Student: The target is a core-binding (CB) domain-containing protein from Hyphomicrobiaceae.

Target sequence: MRKFNAENERVKRGYIDFLRHADGKSEATIDKCAAALNRFEESTGFKPFKNFYIEQAKRFKLKLERSRNPNSGEPLSVATRGATRRLVKVFFKWLAFRPGCRSKIHPADAEYFNLTAKDKAVAHAL

Starting nanobody, numbered sequentially: QVQLVETGGGLVQPGGSLRLSCTASGFTGGISFATWYRQAPGKQRELVAVIESREGLTNYTDSVRGRFTISRDNTKNMVYLQMNSLKPEDTAVYYCNVDFDDSWGQGTQVTVSS

The two are predicted to dock like this:
């Protein structure tokens, strides 16, 4: 199983640079973004971000519902799961602008990270 | 808490134009992204247009490309959507959203009918 993807690491560096310089986001916010992206990568087996497809978002949402804090063993809070999902969504909106990704990812593809009625029904059954 | 207020909607004939405005307040720091969404009755909210703050790059859903233009005024934390050549299928409530925020305003109704 892959533990990292070198192309993904370069993409994440570019995104963090964008957040730091364009937006002035705090280091705490940047750390949360990095953690969220790592969770997404784990859910795909560290596949390249640029090859994103909608089933990856669906699987990620499901895995988040089952996720636990690695230190405490407690389920992630509703707030933490929501924030994590939104941080990944915004990253994919940014990625869709990148030159190597514009023909492969549309900003609207990031909307597959939103919870649907079906997603909420599945989460309830788990 | 970010507060979003959308204005500029209304009734218009096919082929007409409208300019929507979004004011974001209660926001700390800069805006990385601004997005316009729309939701027609019985449908899911869909992304219409997005603008990123650093270079002003834009993108659009295919159905509005060439007809709609998103822009922003960095000095006023305002976002605009210029809608030209409006069609009945553009009828929806339009919402704006910024960055990582999960808040929604009341939206502004756009109705395009003969």
């Amino acid at each position: 199983m892959r533990k990292f993807n070198a192309e993904n690491e370069r993409v994440k560096r570019g995104y963090i640079d964008f957040l730091r310089h364009a937006d002035g986001k705090s280091e705490a916010t940047i750390d949360k973004c990095a953690a969220a992206l790592n969770r997404f990568e784990e859910s795909t087996g560290f596949k390249p971000f640029k090859n994103f497809y909608i089933e990856q978002a669906k699987r990620f949402k499901l895995k988040l519902e089952r996720s636990r804090n690695p230190n405490s063993g407690e389920p992630l809070s509703v707030a933490t799961r929501g924030a994590t999902r939104r941080l990944v969504k915004v990253f994919f909106k940014w990625l869709a602008f990148r030159p190597g990704c514009r023909s492969k990812i549309h900003p609207a593809d990031a909307e597959y990270f939103n919870l649907t009625a079906k997603d909420k029904a599945v989460a309830h059954a788990l | 808490q970010v507060q979003l207020v959308e204005t500029g909607g209304g009734l218009v004939q096919p082929g007409g134009s409208l300019r929507l405005s979004c004011t974001a307040s209660g926001f700390t720091g800069g805006i990385s992204f601004a997005t316009w969404y729309r939701q027609a009755p019985g449908k899911q909210r869909e992304l219409v247009a997005v603008i990123e703050s650093r270079e002003g790059l834009t993108n659009y859903t295919d159905s509005v490309r060439g007809r709609f233009t998103i822009s922003r005024d960095n000095t006023k934390n305002m976002v605009y959507l210029q809608m030209n050549s409006l069609k009945p299928e553009d009828t929806a409530v339009y919402y704006c959203n910024v960055d990582f925020d999960d808040s929604w305003g009341q939206g502004t109704q756009v109705t395009v009918s003969s």

Tutor: All structures and binding effects here are computed predictions rather than experimental measurements.

Student: The first candidate is F33V. The binder's F33, in CDR1, packs against target F18, V90, K93, W94 and F97. Does the substitution damage the interface?

Tutor: Yes, predicted binding suffers badly, and no reliable pose emerges. Valine probably leaves too much of this largely hydrophobic patch uncovered, given its present neighbors. We keep the starting design.

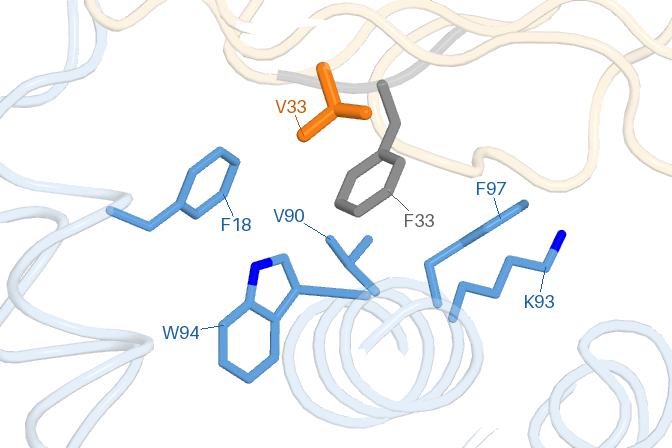
F33V beside target F18, V90, K93, W94 and F97, with the old side chain gray, the new one orange and target residues blue. Here and below, any dashes link polar atoms that lie close in one sampled model; the text goes by what most predictions agree on, which may be fewer bonds.

Student: G30Y/F33Y changes that same ring along with G30, whose backbone hydrogen-bonds to target D23 and K25. True or false: it binds less tightly than the start.

Tutor: True, far less tightly in the prediction, with no dependable pose. Burying a hydroxyl at 33 could be costly, as could losing glycine's flexibility, but the effects can't be separated.

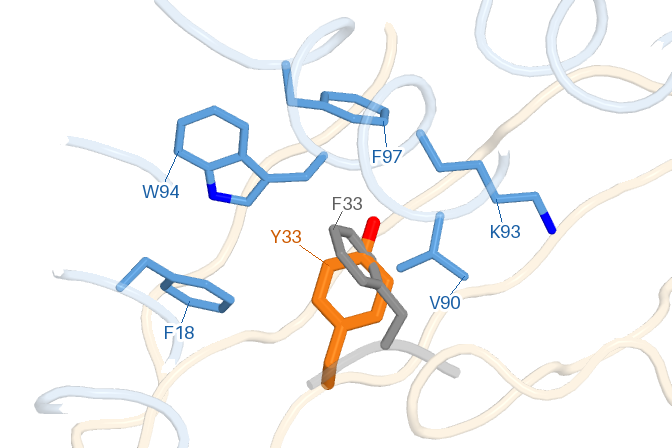
F33Y with target F18, V90, K93, W94 and F97.

Student: Is binding preserved with F33W, a larger ring against the same patch?

Tutor: No, it is predicted to fall sharply, and the binder finds no settled placement. Tryptophan may be too bulky for the space, so F33 stays.

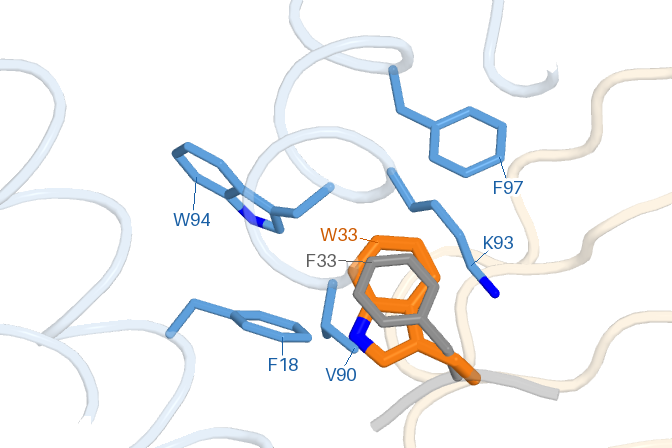
F33W with target F18, V90, K93, W94 and F97.

Student: In CDR2, V50 rests on target F97 and P107, while T58 only grazes F97 and R102. Is V50P/T58I an upgrade?

Tutor: No, a large predicted downgrade, without a trustworthy pose. Proline lacks a backbone NH and might distort the strand, though T58I could share the blame.

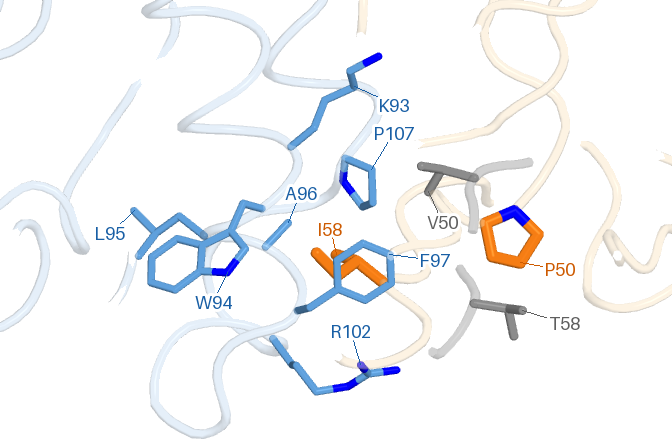
V50P/T58I laid onto the earlier pose, near target F97, R102 and P107.

Student: The binder's E52 lies against target F18 and F97. Does E52P lose affinity?

Tutor: Yes, the expected loss is large, and the pose becomes uncertain. A nonpolar residue could suit those rings, but proline probably constrains the CDR2 backbone unfavorably.

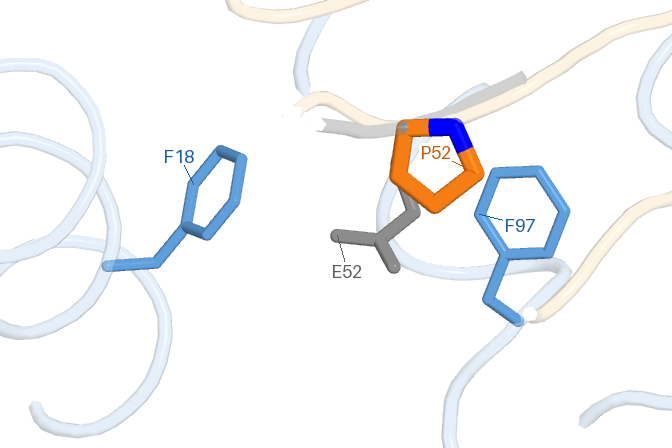
E52P with target F18 and F97.

Student: S32, in CDR1, touches target F18 and D23, hydrogen-bonding to D23 through both side chain and backbone. Does S32M harm the interface?

Tutor: No, it likely benefits binding. M32 gives up the side-chain hydrogen bond, keeps the backbone one, and packs against target F18 and L19. The added hydrophobic contact seems to outweigh the lost bond. This becomes the working design.

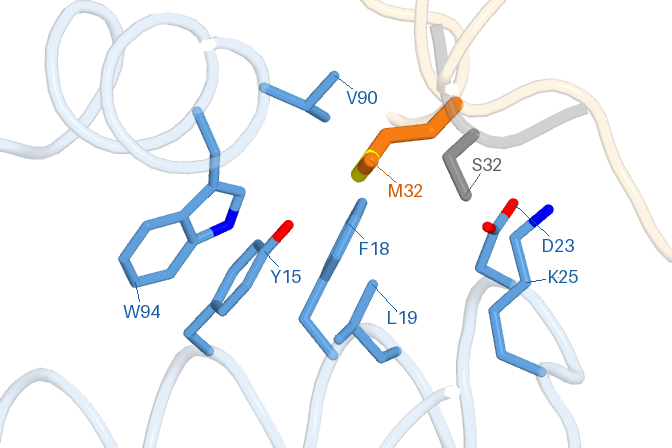
S32M among target residues including F18, L19 and D23.

Student: The binder's T35 hydrogen-bonds to target K93. True or false: T35Y binds less tightly than the working design.

Tutor: True, by a wide predicted margin, and no credible pose remains. Tyrosine also has a hydroxyl, but holds it much farther out, on a ring that probably crowds the interface.

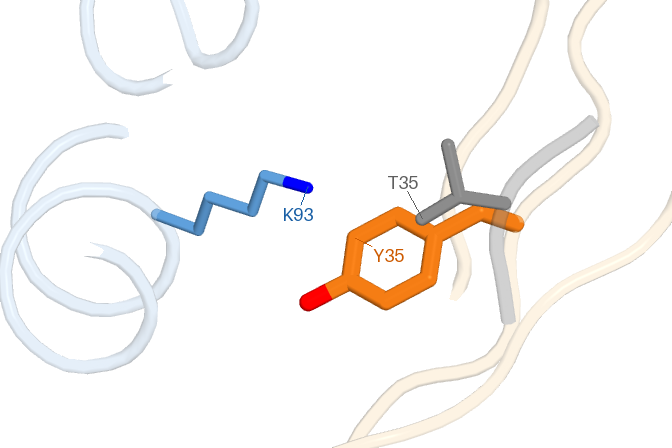
T35Y with target K93.

Student: N59, in CDR2, sits against target F97 and P107. Does binding survive N59L?

Tutor: It is reduced in the prediction. L59 touches the same pair, but the pose shifts. Binder R54 loses target F18 and binder F100 loses target L87, although binder D99 also moves away from the like charge of target D23. The lost packing may explain the decline. We keep N59.

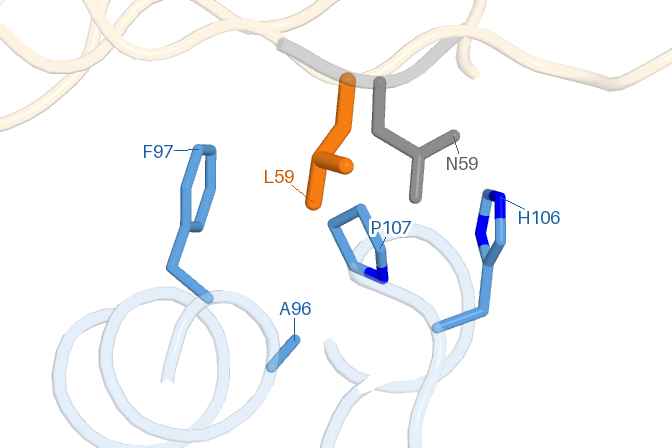
N59L near target F97, H106 and P107.

Student: Next is F33V/E52V. In the working design, F33 contacts target V90, K93, W94 and F97, and E52 contacts F97. Is this an upgrade?

Tutor: Yes, a predicted upgrade, and both substitutions carry forward. V33 retains target V90 and K93, while V52 covers F18 and F97. Elsewhere, binder M32 reaches target K25, binder E55 forms a salt bridge with target R98, and binder D99 moves away from target D23.

Student: Why would that differ from F33V alone?

Tutor: Its surroundings now include M32 and V52. They may cover the hydrophobic patch well enough to make a large ring at 33 unnecessary, and V52 removes a charge beside two aromatic rings. No candidate isolates E52V, so it can't take sole credit.

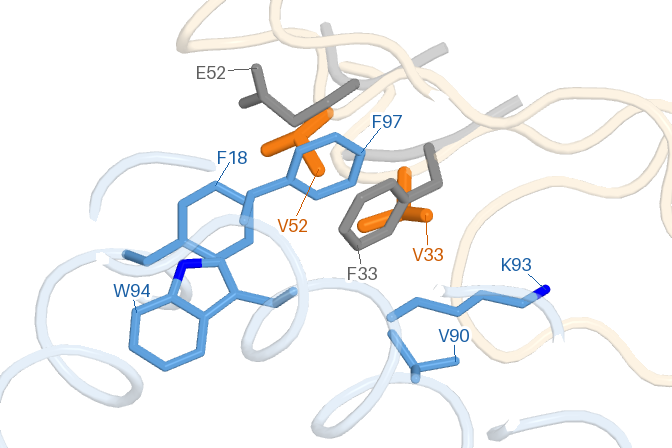
F33V/E52V with target F18, V90, K93, W94 and F97.

Student: Does V50F lose affinity, given that the binder's valine packs against target F97 and P107?

Tutor: Yes, predicted affinity drops steeply, with no convincing pose. The gap probably fits valine but has no room for a ring.

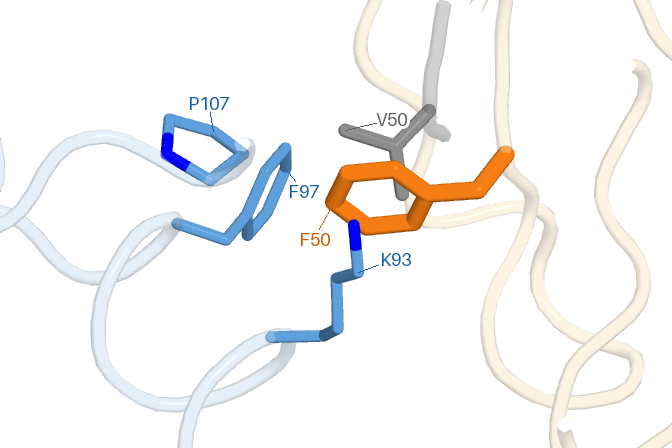
V50F with target K93, F97 and P107.

Student: V33 contacts target V90 and K93, and T58 just brushes F97 and R102. Does V33G/T58F damage the interface?

Tutor: Yes, binding likely suffers greatly, and the placement is unreliable. Glycine removes the side chain's packing and may loosen CDR1, but the new ring at 58 could also interfere.

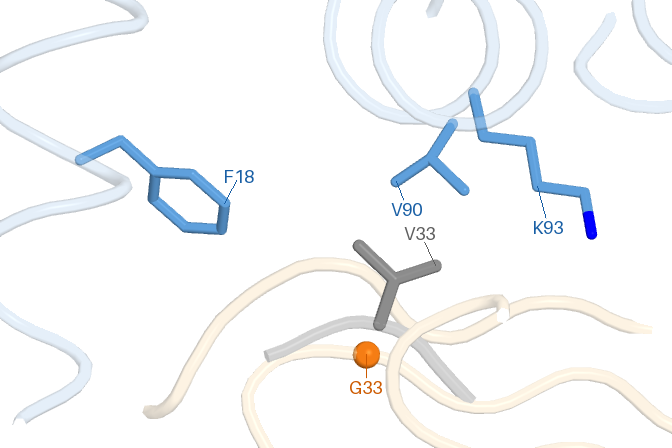
V33G laid onto the earlier pose, with target F18, V90 and K93.

Student: M32 now nestles against target F18, L19, A22 and K25. True or false: M32Y weakens binding.

Tutor: True, and the predicted weakening is large. Y32 keeps target F18, L19 and K25 and trades A22 for D23 and V90, while binder R54 gains a hydrogen bond to the target's A22 backbone. Those contacts don't explain the drop. Perhaps flexible methionine fits where a rigid ring strains.

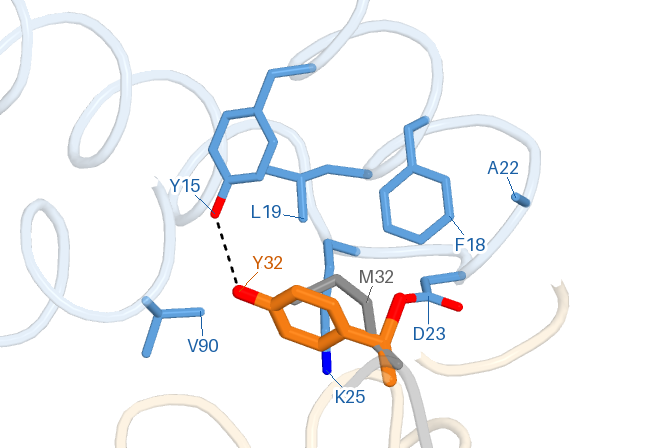
M32Y among target F18, L19, A22, D23, K25 and V90.

Student: G30 now hardly touches target K25, and D101, in CDR3, hardly touches target R86. Is binding preserved with G30R/D101E?

Tutor: Preserved and improved, according to the prediction. R30 forms a salt bridge with target D23, while E101 remains at the fringe of R86. The new charge pair is the plausible reason, though neither substitution appears alone. Both join the working design.

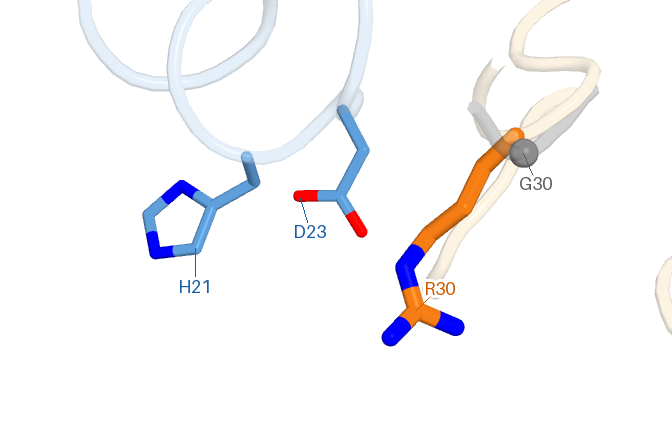
G30R with target H21 and D23.

Student: E101 makes only that glancing contact with target R86. Is E101M an upgrade?

Tutor: No, it is predicted to be a severe downgrade, with no stable placement. So slight a contact hardly explains that. An acid here may help through longer-range attraction to R86, or by supporting the shape of CDR3.

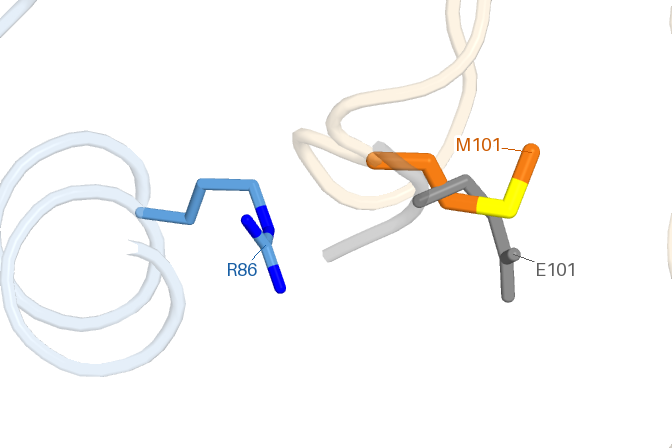
E101M laid onto the earlier pose, beside target R86.

Student: V33 currently touches target F18, V90 and K93, and E55 pairs with target R98. Does V33I/E55Y lose affinity?

Tutor: Yes, a great deal of predicted affinity. I33 keeps target F18 and picks up W94 but leaves V90 and K93, and Y55 makes no lasting contact. The altered packing, the missing salt bridge or both could be responsible.

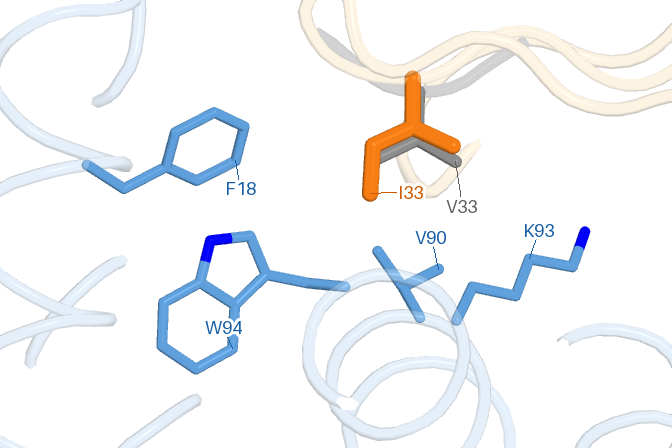
V33I with target F18, V90, K93 and W94.

Student: S53, in CDR2, barely reaches target F18. Does S53M hurt the interface?

Tutor: No, binding likely benefits, and M53 enters the working design. It has no persistent target contact, so the contacts leave the gain unexplained. An indirect effect on the loop is possible.

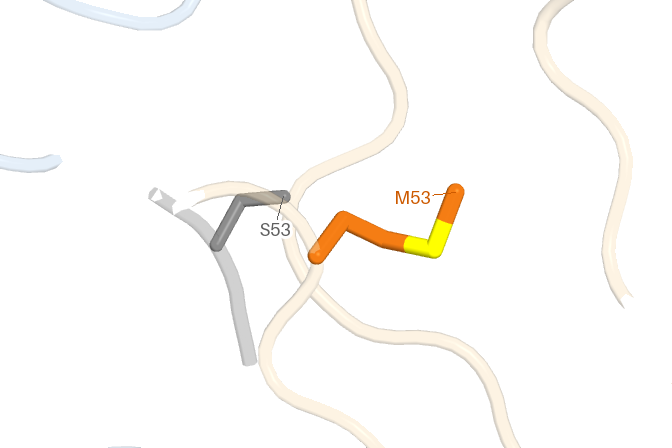
S53M, with no target residue close enough to be drawn.

Student: L57 leans on target F97. F100, in CDR3, packs against target K25, T29, C33, L87 and V90, and its backbone hydrogen-bonds to R86. True or false: L57Y/F100A binds less tightly.

Tutor: True, it is expected to bind far less tightly. Y57 still meets target F97, but A100 touches only R86 and K89. Binder R30 loses its bonds to target H21, A22 and D23. New contacts from binder R30, M32 and E55 to target K25, Y15 and F18, respectively, evidently don't compensate. Removing the F100 ring probably unseats the binder, although L57Y may contribute.

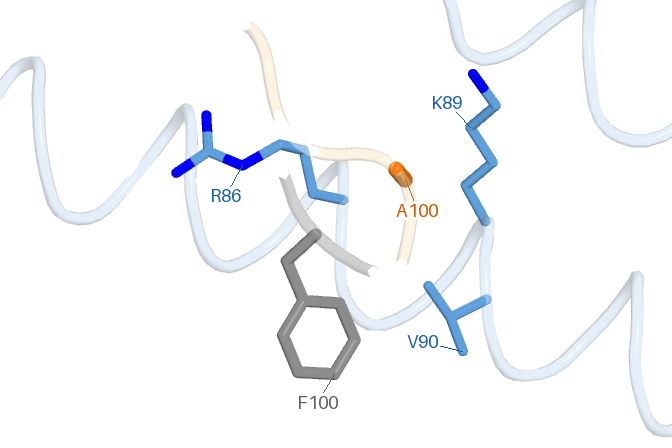
F100A near target R86, K89 and V90, with the old binder laid onto the new pose.

Student: Which design comes out best overall?

Tutor: The one carrying G30R/S32M/F33V/E52V/S53M/D101E. It is predicted to bind far better than the start, with a confidently modelled interface.

Final sequence: QVQLVETGGGLVQPGGSLRLSCTASGFTGRIMVATWYRQAPGKQRELVAVIVMREGLTNYTDSVRGRFTISRDNTKNMVYLQMNSLKPEDTAVYYCNVDFEDSWGQGTQVTVSS

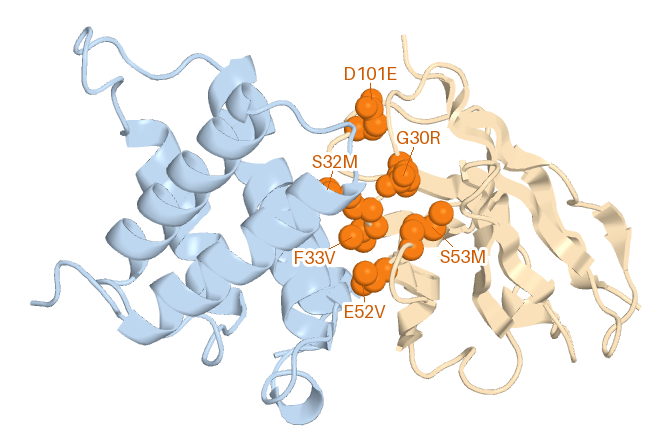
The final complex, with the target pale blue, the binder pale orange and side chains that differ from the start as orange spheres.

Student: What does this target want from a binder?

Tutor: The predictions favor well-fitted nonpolar side chains over the target's F18, L19, V90, F97 and P107. On the binder, that means flexible methionine at 32, compact valines at 33, 50 and 52, and leucine at 57, with valine at 33 favored only in the company of M32 and V52. A phenylalanine at 100 covers the neighboring site around target T29, C33 and L87.

Around that core, they favor complementary charges: binder R30 with target D23, binder E55 with target R98, binder D99 with target K25, and binder D102 with target R86. Binder T35 and Y37 hydrogen-bond to target K93, and Y37 also to E111. Some of these contacts, including those of Y37, D99 and D102, are never tested by substitution. Asparagine at 59, an acid at 101 and methionine at 53 are also preferred, for less obvious reasons.

The predictions argue against tyrosine at binder positions 32 and 35, tryptophan at 33, phenylalanine at 50 and proline in CDR2. They also discourage stripping the side chain at 33 or 100, though that evidence comes from paired substitutions.